The starting design is a 63-residue minibinder whose second and third helices lie against strands and loops of glycine cleavage system protein H from a Betaproteobacteria bacterium.

Target: MELAQILAELPEDCLYAAEQDLWLRPEADEVVVGAVRFVVAHGDFMLFYPRPCEIPVMRERSLGVMETAKTAVAITCPISCTIIETNQAAQQNIDVVIQDPYGAGWLYRLKPMAWQDESMFLMGVKEYRDWLSAHHHERLRPIEQRHEELPPIDPQNVSY

Starting design: MTFEEAYREAQKLARELKKQGFSEYDAKQKVIDYIFEKYDKDLKFEGKLVYHALKFIKKLYSQ

Predicted structure:
């Protein structure tokens, strides 16, 4: 998917957690959150494992796990929140996330705990387009190539 | 707790969940929840532990 198409597709009504590769759509006192198109297009997503509802999660902690064909990556919490709802359709069929990441492929509904203090970490669409354009070579690589590789801990569990 | 000790605990939990009849998906979800609850302070440690635990569970259920 070309950069120009990725930038044009970005919803105008979202905020963006650029380092976490997430979009956030504010709805009253909650936010709907999902993964941006370029990460789902290059991430080879297989399964979505969210953390349970009703628990508080601090910014930069894990909201859950996205399992890919080659690895598993944390979904990093973009703002301190309580998880109100997870998308059961995405849990049952990852294709909904891959095909419609900004609509039916949403992942979480969150209730922010410190929005006034933490919204400064989010970008509007214009700022995010500029940021992504400046970082596109790095961000358009497969998600496995962007994360630090961890060395094997137990040689008996490494099949090569 | 060392990584090796944490990994052995995750493996023990996964084996017990399989013995109880949980599906591979449900076992993975429960082990992930355990890891995040217990090791919430260090994202790198959590991520590494989750990565290895999921590979172990995949192997465990393929037998």
């Amino acid at each position: 998917m070309e950069l120009a198409q990725i930038l044009a597709e970005l919803p105008e009504d979202c905020l963006y957690a650029a380092e976490q590769d997430l979009w956030l759509r504010p709805e009253a006192d909650e936010v709907v959150v999902g993964a941006v198109r370029f990460v789902v297009a290059h991430g080879d997503f297989m399964l979505f494992y969210p953390r349970p509802c009703e628990i508080p999660v601090m910014r930069e902690r894990s909201l859950g796990v996205m399992e890919t064909a080659k690895t598993a990556v944390a979904i990093t919490c973009p703002i301190s929140c309580t998880i109100i709802e997870t998308n059961q359709a995405a849990q049952q069929n990852i294709d909904v996330v891959i095909q419609d990441p900004y609509g039916a492929g949403w992942l979480y509904r969150l209730k922010p705990m410190a929005w006034q203090d933490e919204s400064m970490f989010l970008m509007g669409v214009k700022e995010y387009r500029d940021w992504l354009s400046a970082h596109h070579h790095e961000r358009l690589r497969p998600i496995e190539q962007r994360h630090e590789e961890l060395p094997p801990i137990d040689p008996q569990n490494v099949s090569y | 707790m060392t990584f090796e000790e944490a990994y052995r605990e995750a493996q023990k939990l996964a084996r017990e969940l399989k013995k109880q009849g949980f599906s591979e998906y449900d076992a993975k979800q429960k082990v992930i929840d355990y890891i995040f609850e217990k090791y919430d302070k260090d994202l790198k440690f959590e991520g590494k532990l989750v990565y290895h635990a999921l590979k172990f569970i995949k192997k465990l259920y393929s037998q």

Binder helix 2 covers target Tyr49, Arg51 and Val65, while helix 3 reaches target Thr71 and, along with helix 1, target Ile153. All structures and effects on binding here are a prediction model's presumably reasonable guesses, not measurements.

## Mutant 1: Y51W

Binder Tyr51, in helix 3, rests on target Thr71. What does a larger ring do?

Prediction: Little should change, and Tyr51 stays. Tryptophan spreads over target Lys70, Thr71 and Ala72, but the extra coverage apparently adds nothing.

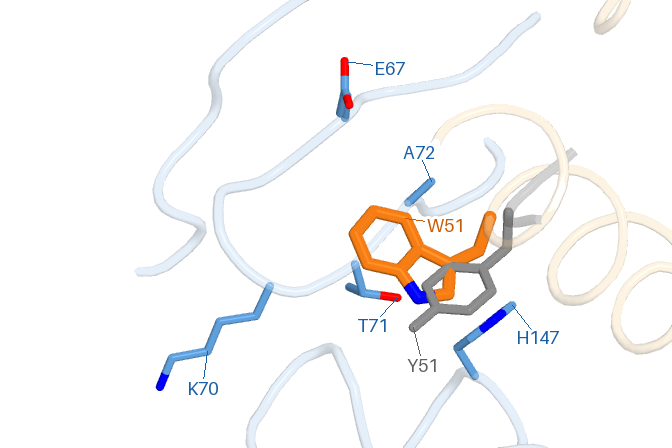
Y51W near target Lys70, Thr71 and Ala72, with the old side chain gray, the new orange and the target's residues blue. In every panel, a dashed line is a polar contact in that particular model; some don't hold up in repeat predictions, and the text doesn't count them.

## Mutant 2: K48L/Y51E

In helix 3, Lys48 touches target Leu150 and Tyr51 touches target Thr71. How do leucine and glutamate compare?

Prediction: The pair is expected to help and is carried forward. Glu51 hydrogen-bonds to target Thr71, while Leu48 only grazes target Leu150. An acid may suit the neighborhood of target Lys70, though either mutation could be responsible.

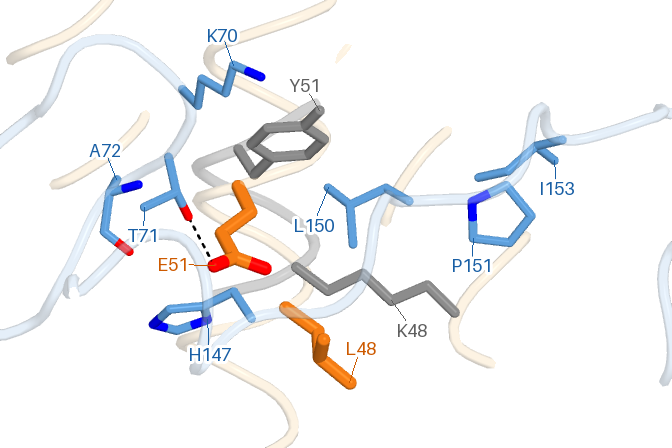
K48L/Y51E with target Lys70, Thr71 and Leu150.

## Mutant 3: K28R/Q29D

Binder Lys28 and Gln29, in helix 2, both touch target Tyr49. The lysine also forms a salt bridge with target Glu67, and the glutamine hydrogen-bonds to target Pro50's backbone. What about arginine and aspartate?

Prediction: This is expected to hurt badly and is dropped. The binder can no longer be placed reliably, so no contacts explain the loss.

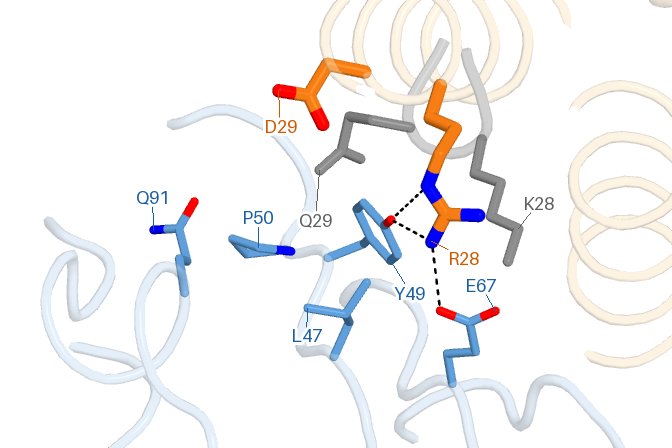
K28R/Q29D with target Tyr49, Pro50 and Glu67.

## Mutant 4: L43R/H52I

In helix 3, Leu43 leans on target Arg61 and His52 on target Ile153. What happens with arginine and isoleucine?

Prediction: No real difference is expected, so neither is kept. Arg43 hydrogen-bonds to target Glu60's backbone and touches target Thr76, while Ile52 scarcely reaches target Ile153. Gains and losses may cancel.

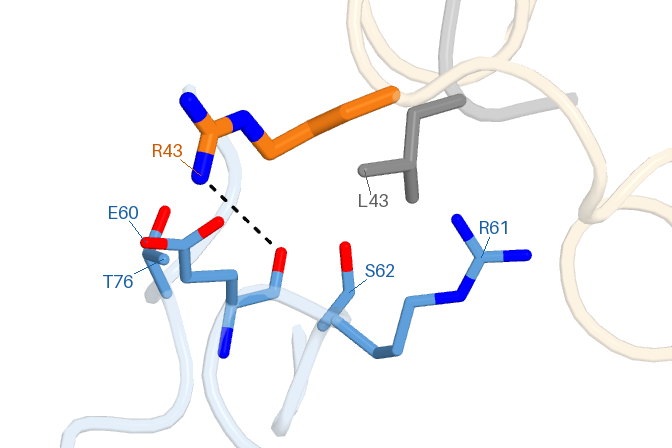
L43R with target Glu60, Arg61 and Thr76.

## Mutant 5: F36I

Phe36 in helix 2 covers target Arg51, Ser62, Gly64 and Val65. How does a smaller, branched side chain fare?

Prediction: It is expected to help greatly, giving a new best design so far. Ile36 still touches target Arg51 and Ser62, and binder Asp33 and Glu37 gain salt bridges to that arginine. Removing the ring probably lets these charges meet.

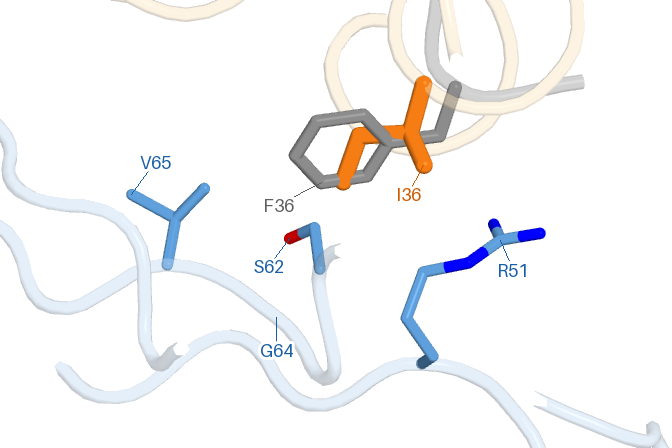
F36I with target Arg51, Ser62, Gly64 and Val65.

## Mutant 6: E37H

Glu37 in helix 2 now pairs with target Arg51. What if it becomes histidine?

Prediction: The swap is expected to hurt, so Glu37 remains. Histidine, usually uncharged, only brushes the arginine, and the missing salt bridge is the likely cost.

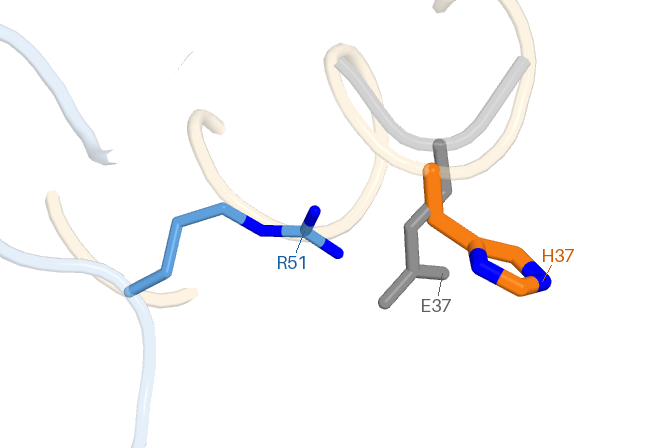
E37H beside target Arg51.

## Mutant 7: R8S

Arg8 in helix 1 has no consistent contact with the target. What does serine do here?

Prediction: The mutation looks neutral and is not adopted. Ser8 makes no lasting contact either, as befits a position outside the interface.

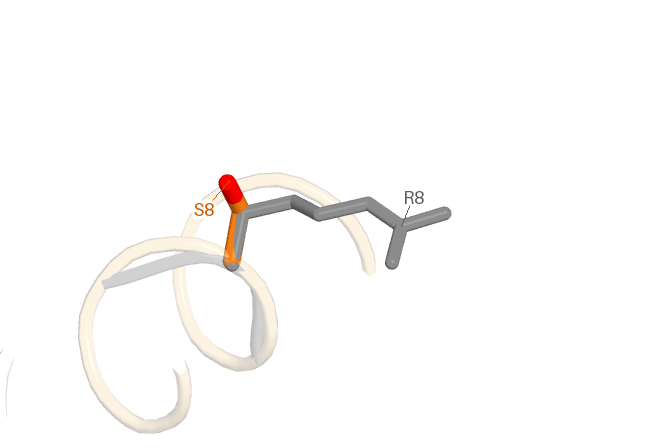
R8S, with the old binder overlaid on the new pose and no target residue nearby.

## Mutant 8: F3E/E51S

Phe3 in helix 1 sits against target Ile153, and binder Glu51 hydrogen-bonds to target Thr71. What follows from glutamate and serine in their places?

Prediction: Together they are expected to hurt severely, and both are discarded. Ser51 retains the hydrogen bond, but Glu3 loses touch, the binder shifts, and its Asp33 loses the salt bridge to target Arg51. A charge probably suits the nonpolar isoleucine poorly, although either mutation may contribute.

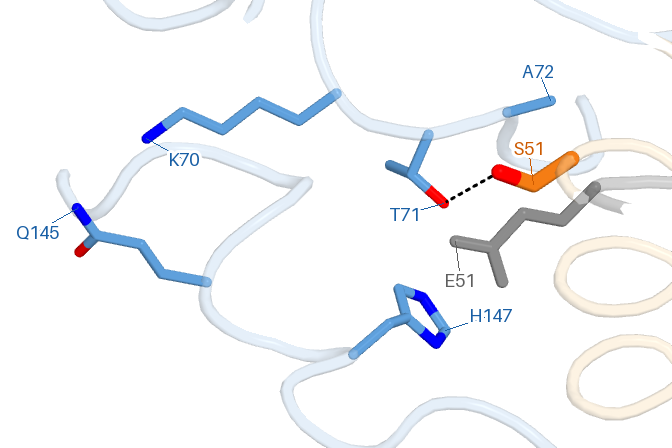
E51S with target Lys70, Thr71 and Ala72.

## Mutant 9: Q29L/E37D

In helix 2, Gln29 touches target Tyr49 and hydrogen-bonds to target Pro50's backbone, while Glu37 pairs with target Arg51. How do leucine and aspartate do?

Prediction: This mutant is expected to help and becomes the best design so far. Leu29 lies against both target rings, Asp37 keeps the salt bridge, and binder Phe3 moves to target Pro155. Nonpolar packing may outweigh the lost hydrogen bond, but neither mutation is tested alone.

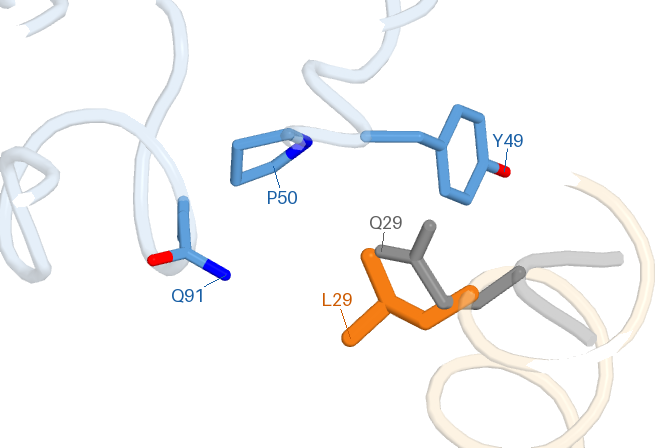
Q29L with target Tyr49, Pro50 and Gln91.

## Mutant 10: D40G/K44Y

The backbone of binder loop residue Asp40 hydrogen-bonds to target Arg61, while Lys44 in helix 3 has no stable partner. What do glycine and tyrosine bring?

Prediction: Binding is expected to stay level, and neither is retained. Tyr44 reaches target Ile153 and Val158, perhaps offsetting the loss of that hydrogen bond and of binder Asp37's salt bridge.

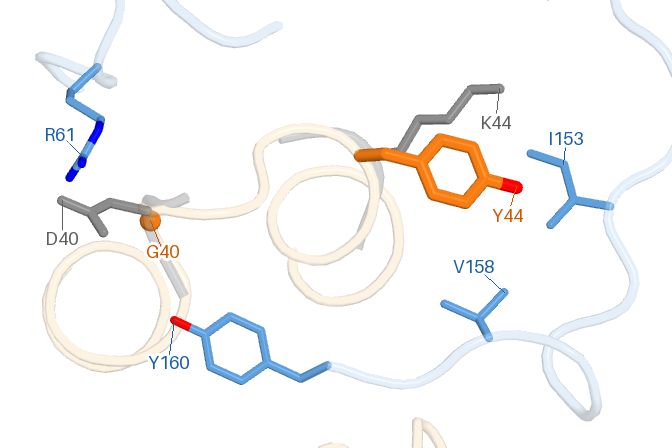
D40G/K44Y with target Arg61, Ile153, Val158 and Tyr160.

## Mutant 11: Y39T/E51F

Binder loop residue Tyr39 rests on target Tyr160, and binder Glu51 hydrogen-bonds to target Thr71. What about threonine and phenylalanine?

Prediction: The combination is expected to hurt and is set aside. Phe51 touches target Lys70 and Thr71 without the hydrogen bond, and Thr39 loses contact. The binder shifts, giving up backbone bonds to target Val158 and Tyr160, which may explain the decline.

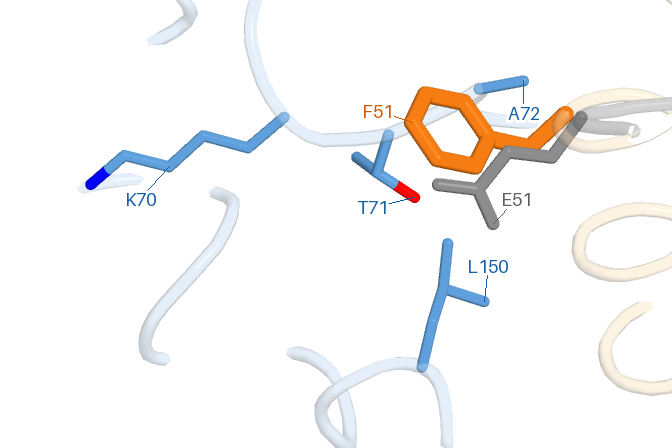
E51F with target Lys70, Thr71 and Ala72.

## Mutant 12: K38Y

Lys38, ending helix 2, just grazes target Tyr160. How does tyrosine fare there?

Prediction: Tyrosine is expected to hurt, so Lys38 stays. The ring finds no steady partner, and the binder moves, again losing its backbone bonds to target Val158 and Tyr160. The harm seems indirect.

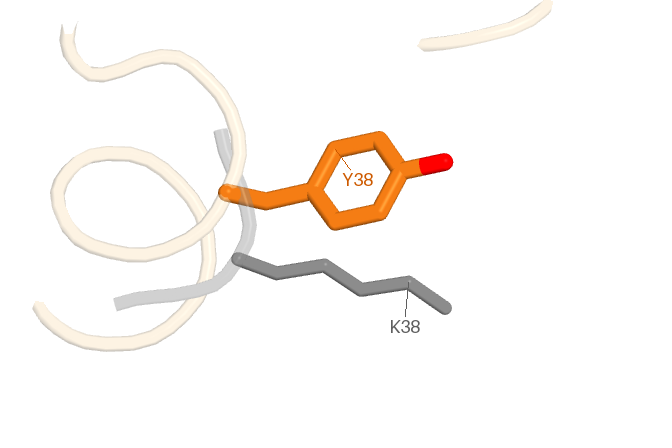
K38Y, with no target residue close enough to draw.

## Mutant 13: Y39L/L48N

Binder Tyr39 touches target Tyr160, and Leu48 in helix 3 now lies on target Ile153. What if they become leucine and asparagine?

Prediction: These are expected to hurt a great deal and are not kept. The binder sits differently, with Leu39 disengaged and Asn48 skimming target Gln145 and Arg146. Losing nonpolar contacts with the target's C-terminal tail is a plausible cause.

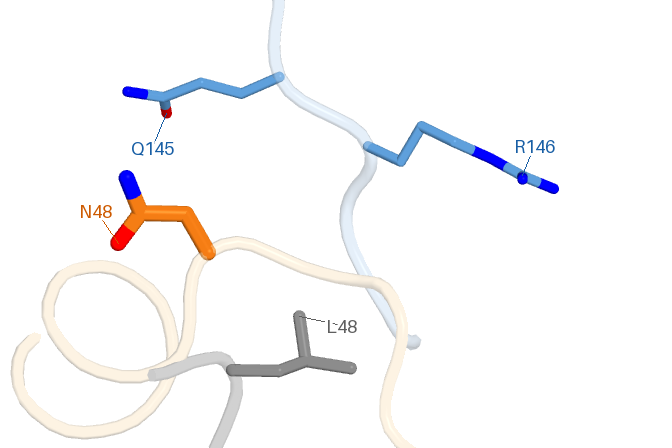
L48N near target Gln145 and Arg146, with the old binder overlaid on the new pose.

## Mutant 14: L29K/D33L

In helix 2, Leu29 covers target Tyr49 and Pro50, while Asp33 pairs with target Arg51 and touches target Pro52. What do lysine and leucine do?

Prediction: They are expected to hurt sharply, and both are rejected. Each makes only faint contact, and the binder shifts. A charge facing nonpolar rings and a hydrocarbon facing arginine may both be mismatches.

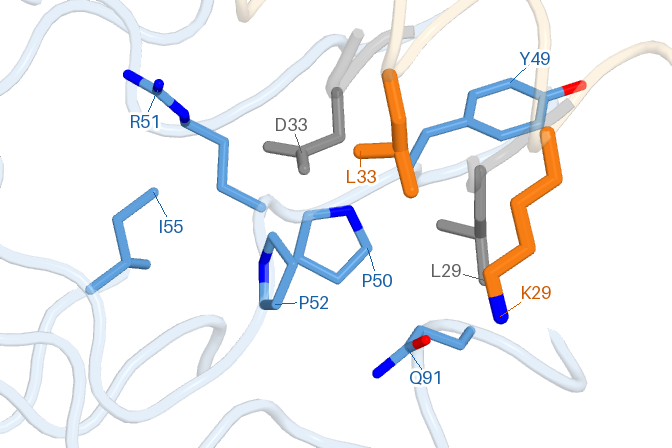
L29K/D33L with target Tyr49, Pro50, Arg51 and Pro52.

## Mutant 15: E24I/D33N

Glu24 in helix 2 has no regular target contact, whereas binder Asp33 meets target Arg51 and Pro52. How do isoleucine and asparagine compare?

Prediction: A tie is expected, leaving the best design so far unchanged. Ile24 stays clear, and Asn33 hydrogen-bonds to target Arg51 and target Pro50's backbone. These bonds apparently substitute for the salt bridge.

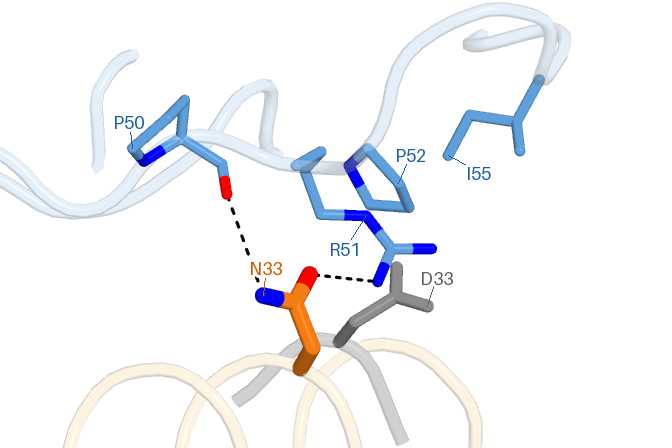
D33N with target Pro50, Arg51 and Pro52.

## Mutant 16: L43T

Leu43 in helix 3 now only brushes target Glu60 and Ser62. What does threonine change?

Prediction: It should neither help nor hurt, and Leu43 stays. Thr43 has no persistent contact, but there was probably little to lose.

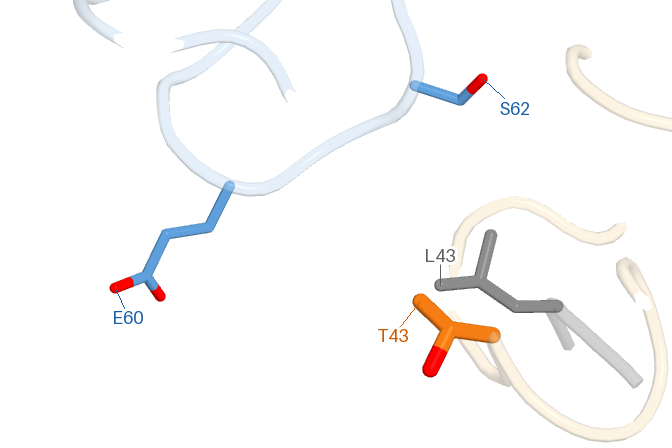
L43T with target Glu60 and Ser62.

## Mutant 17: I36L

Ile36 in helix 2 nestles against target Arg51, Ser62 and Gly64. What happens when the side chain's branch moves?

Prediction: Essentially no effect is expected, so Ile36 remains. Leucine touches the same residues, suggesting that size matters more here than branching.

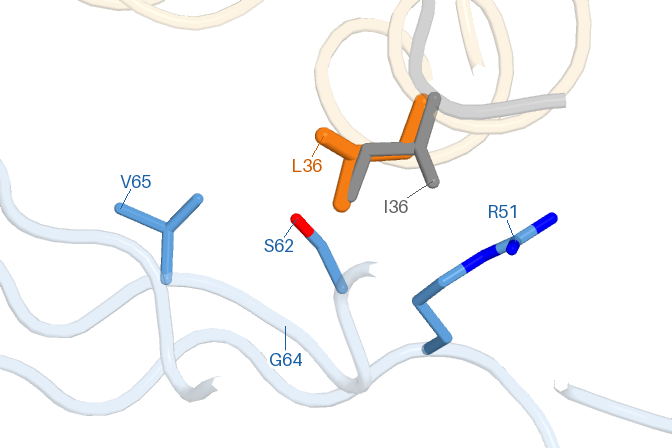
I36L with target Arg51, Ser62 and Gly64.

## Mutant 18: M1P

The binder's N-terminal Met1 shares a backbone hydrogen bond with target Tyr160. What does proline do?

Prediction: The result looks about even, and Met1 is retained. Pro1 adds some packing on the tyrosine and preserves the bond, which seems not to need methionine's side chain.

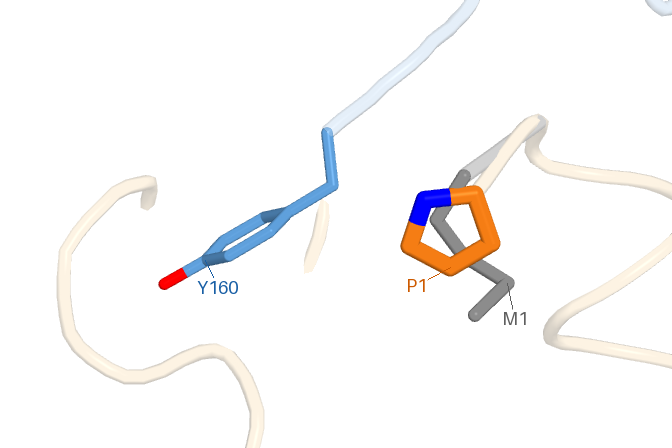
M1P beside target Tyr160.

## What this target wants

The best design overall is mutant 9, carrying Q29L/F36I/E37D/K48L/Y51E. Together these mutations are expected to help greatly over the start, and the interface is modelled with confidence.

Final design: MTFEEAYREAQKLARELKKQGFSEYDAKLKVIDYIIDKYDKDLKFEGLLVEHALKFIKKLYSQ

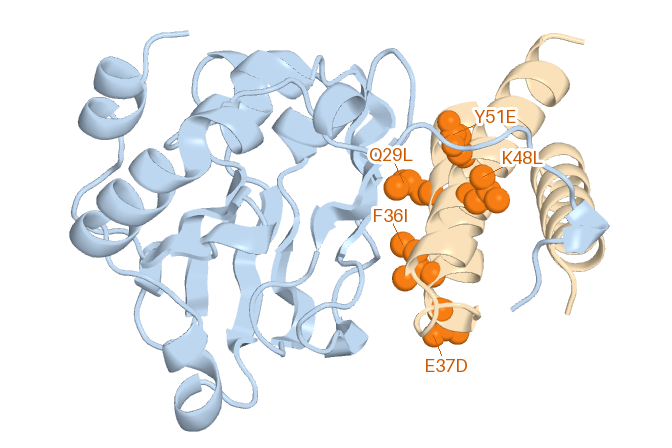
The final complex, with the target pale blue, the binder pale orange and side chains that differ from the start as orange spheres.

The predictions favor a helix 2 that lays nonpolar side chains, Leu29 and Ile32, over target Tyr49, Pro50 and Val65. Around target Arg51, they favor isoleucine or leucine over phenylalanine at binder position 36, the clearest single gain, with an acid at 37 and aspartate or asparagine at 33. In helix 3, Leu48 and Glu51 are favored as a pair, facing target Ile153 and Thr71 respectively.

The target's tail is held by the backbone of binder residues 1 and 3 and the rings of binder Phe3, Tyr39 and Phe45. Binder positions 8 and 43 look tolerant. The predictions disfavor histidine at 37 and tyrosine at 38. On the evidence of paired mutations only, they also argue against a charge at 29, leucine at 33, or removing the rings at 3 and 39.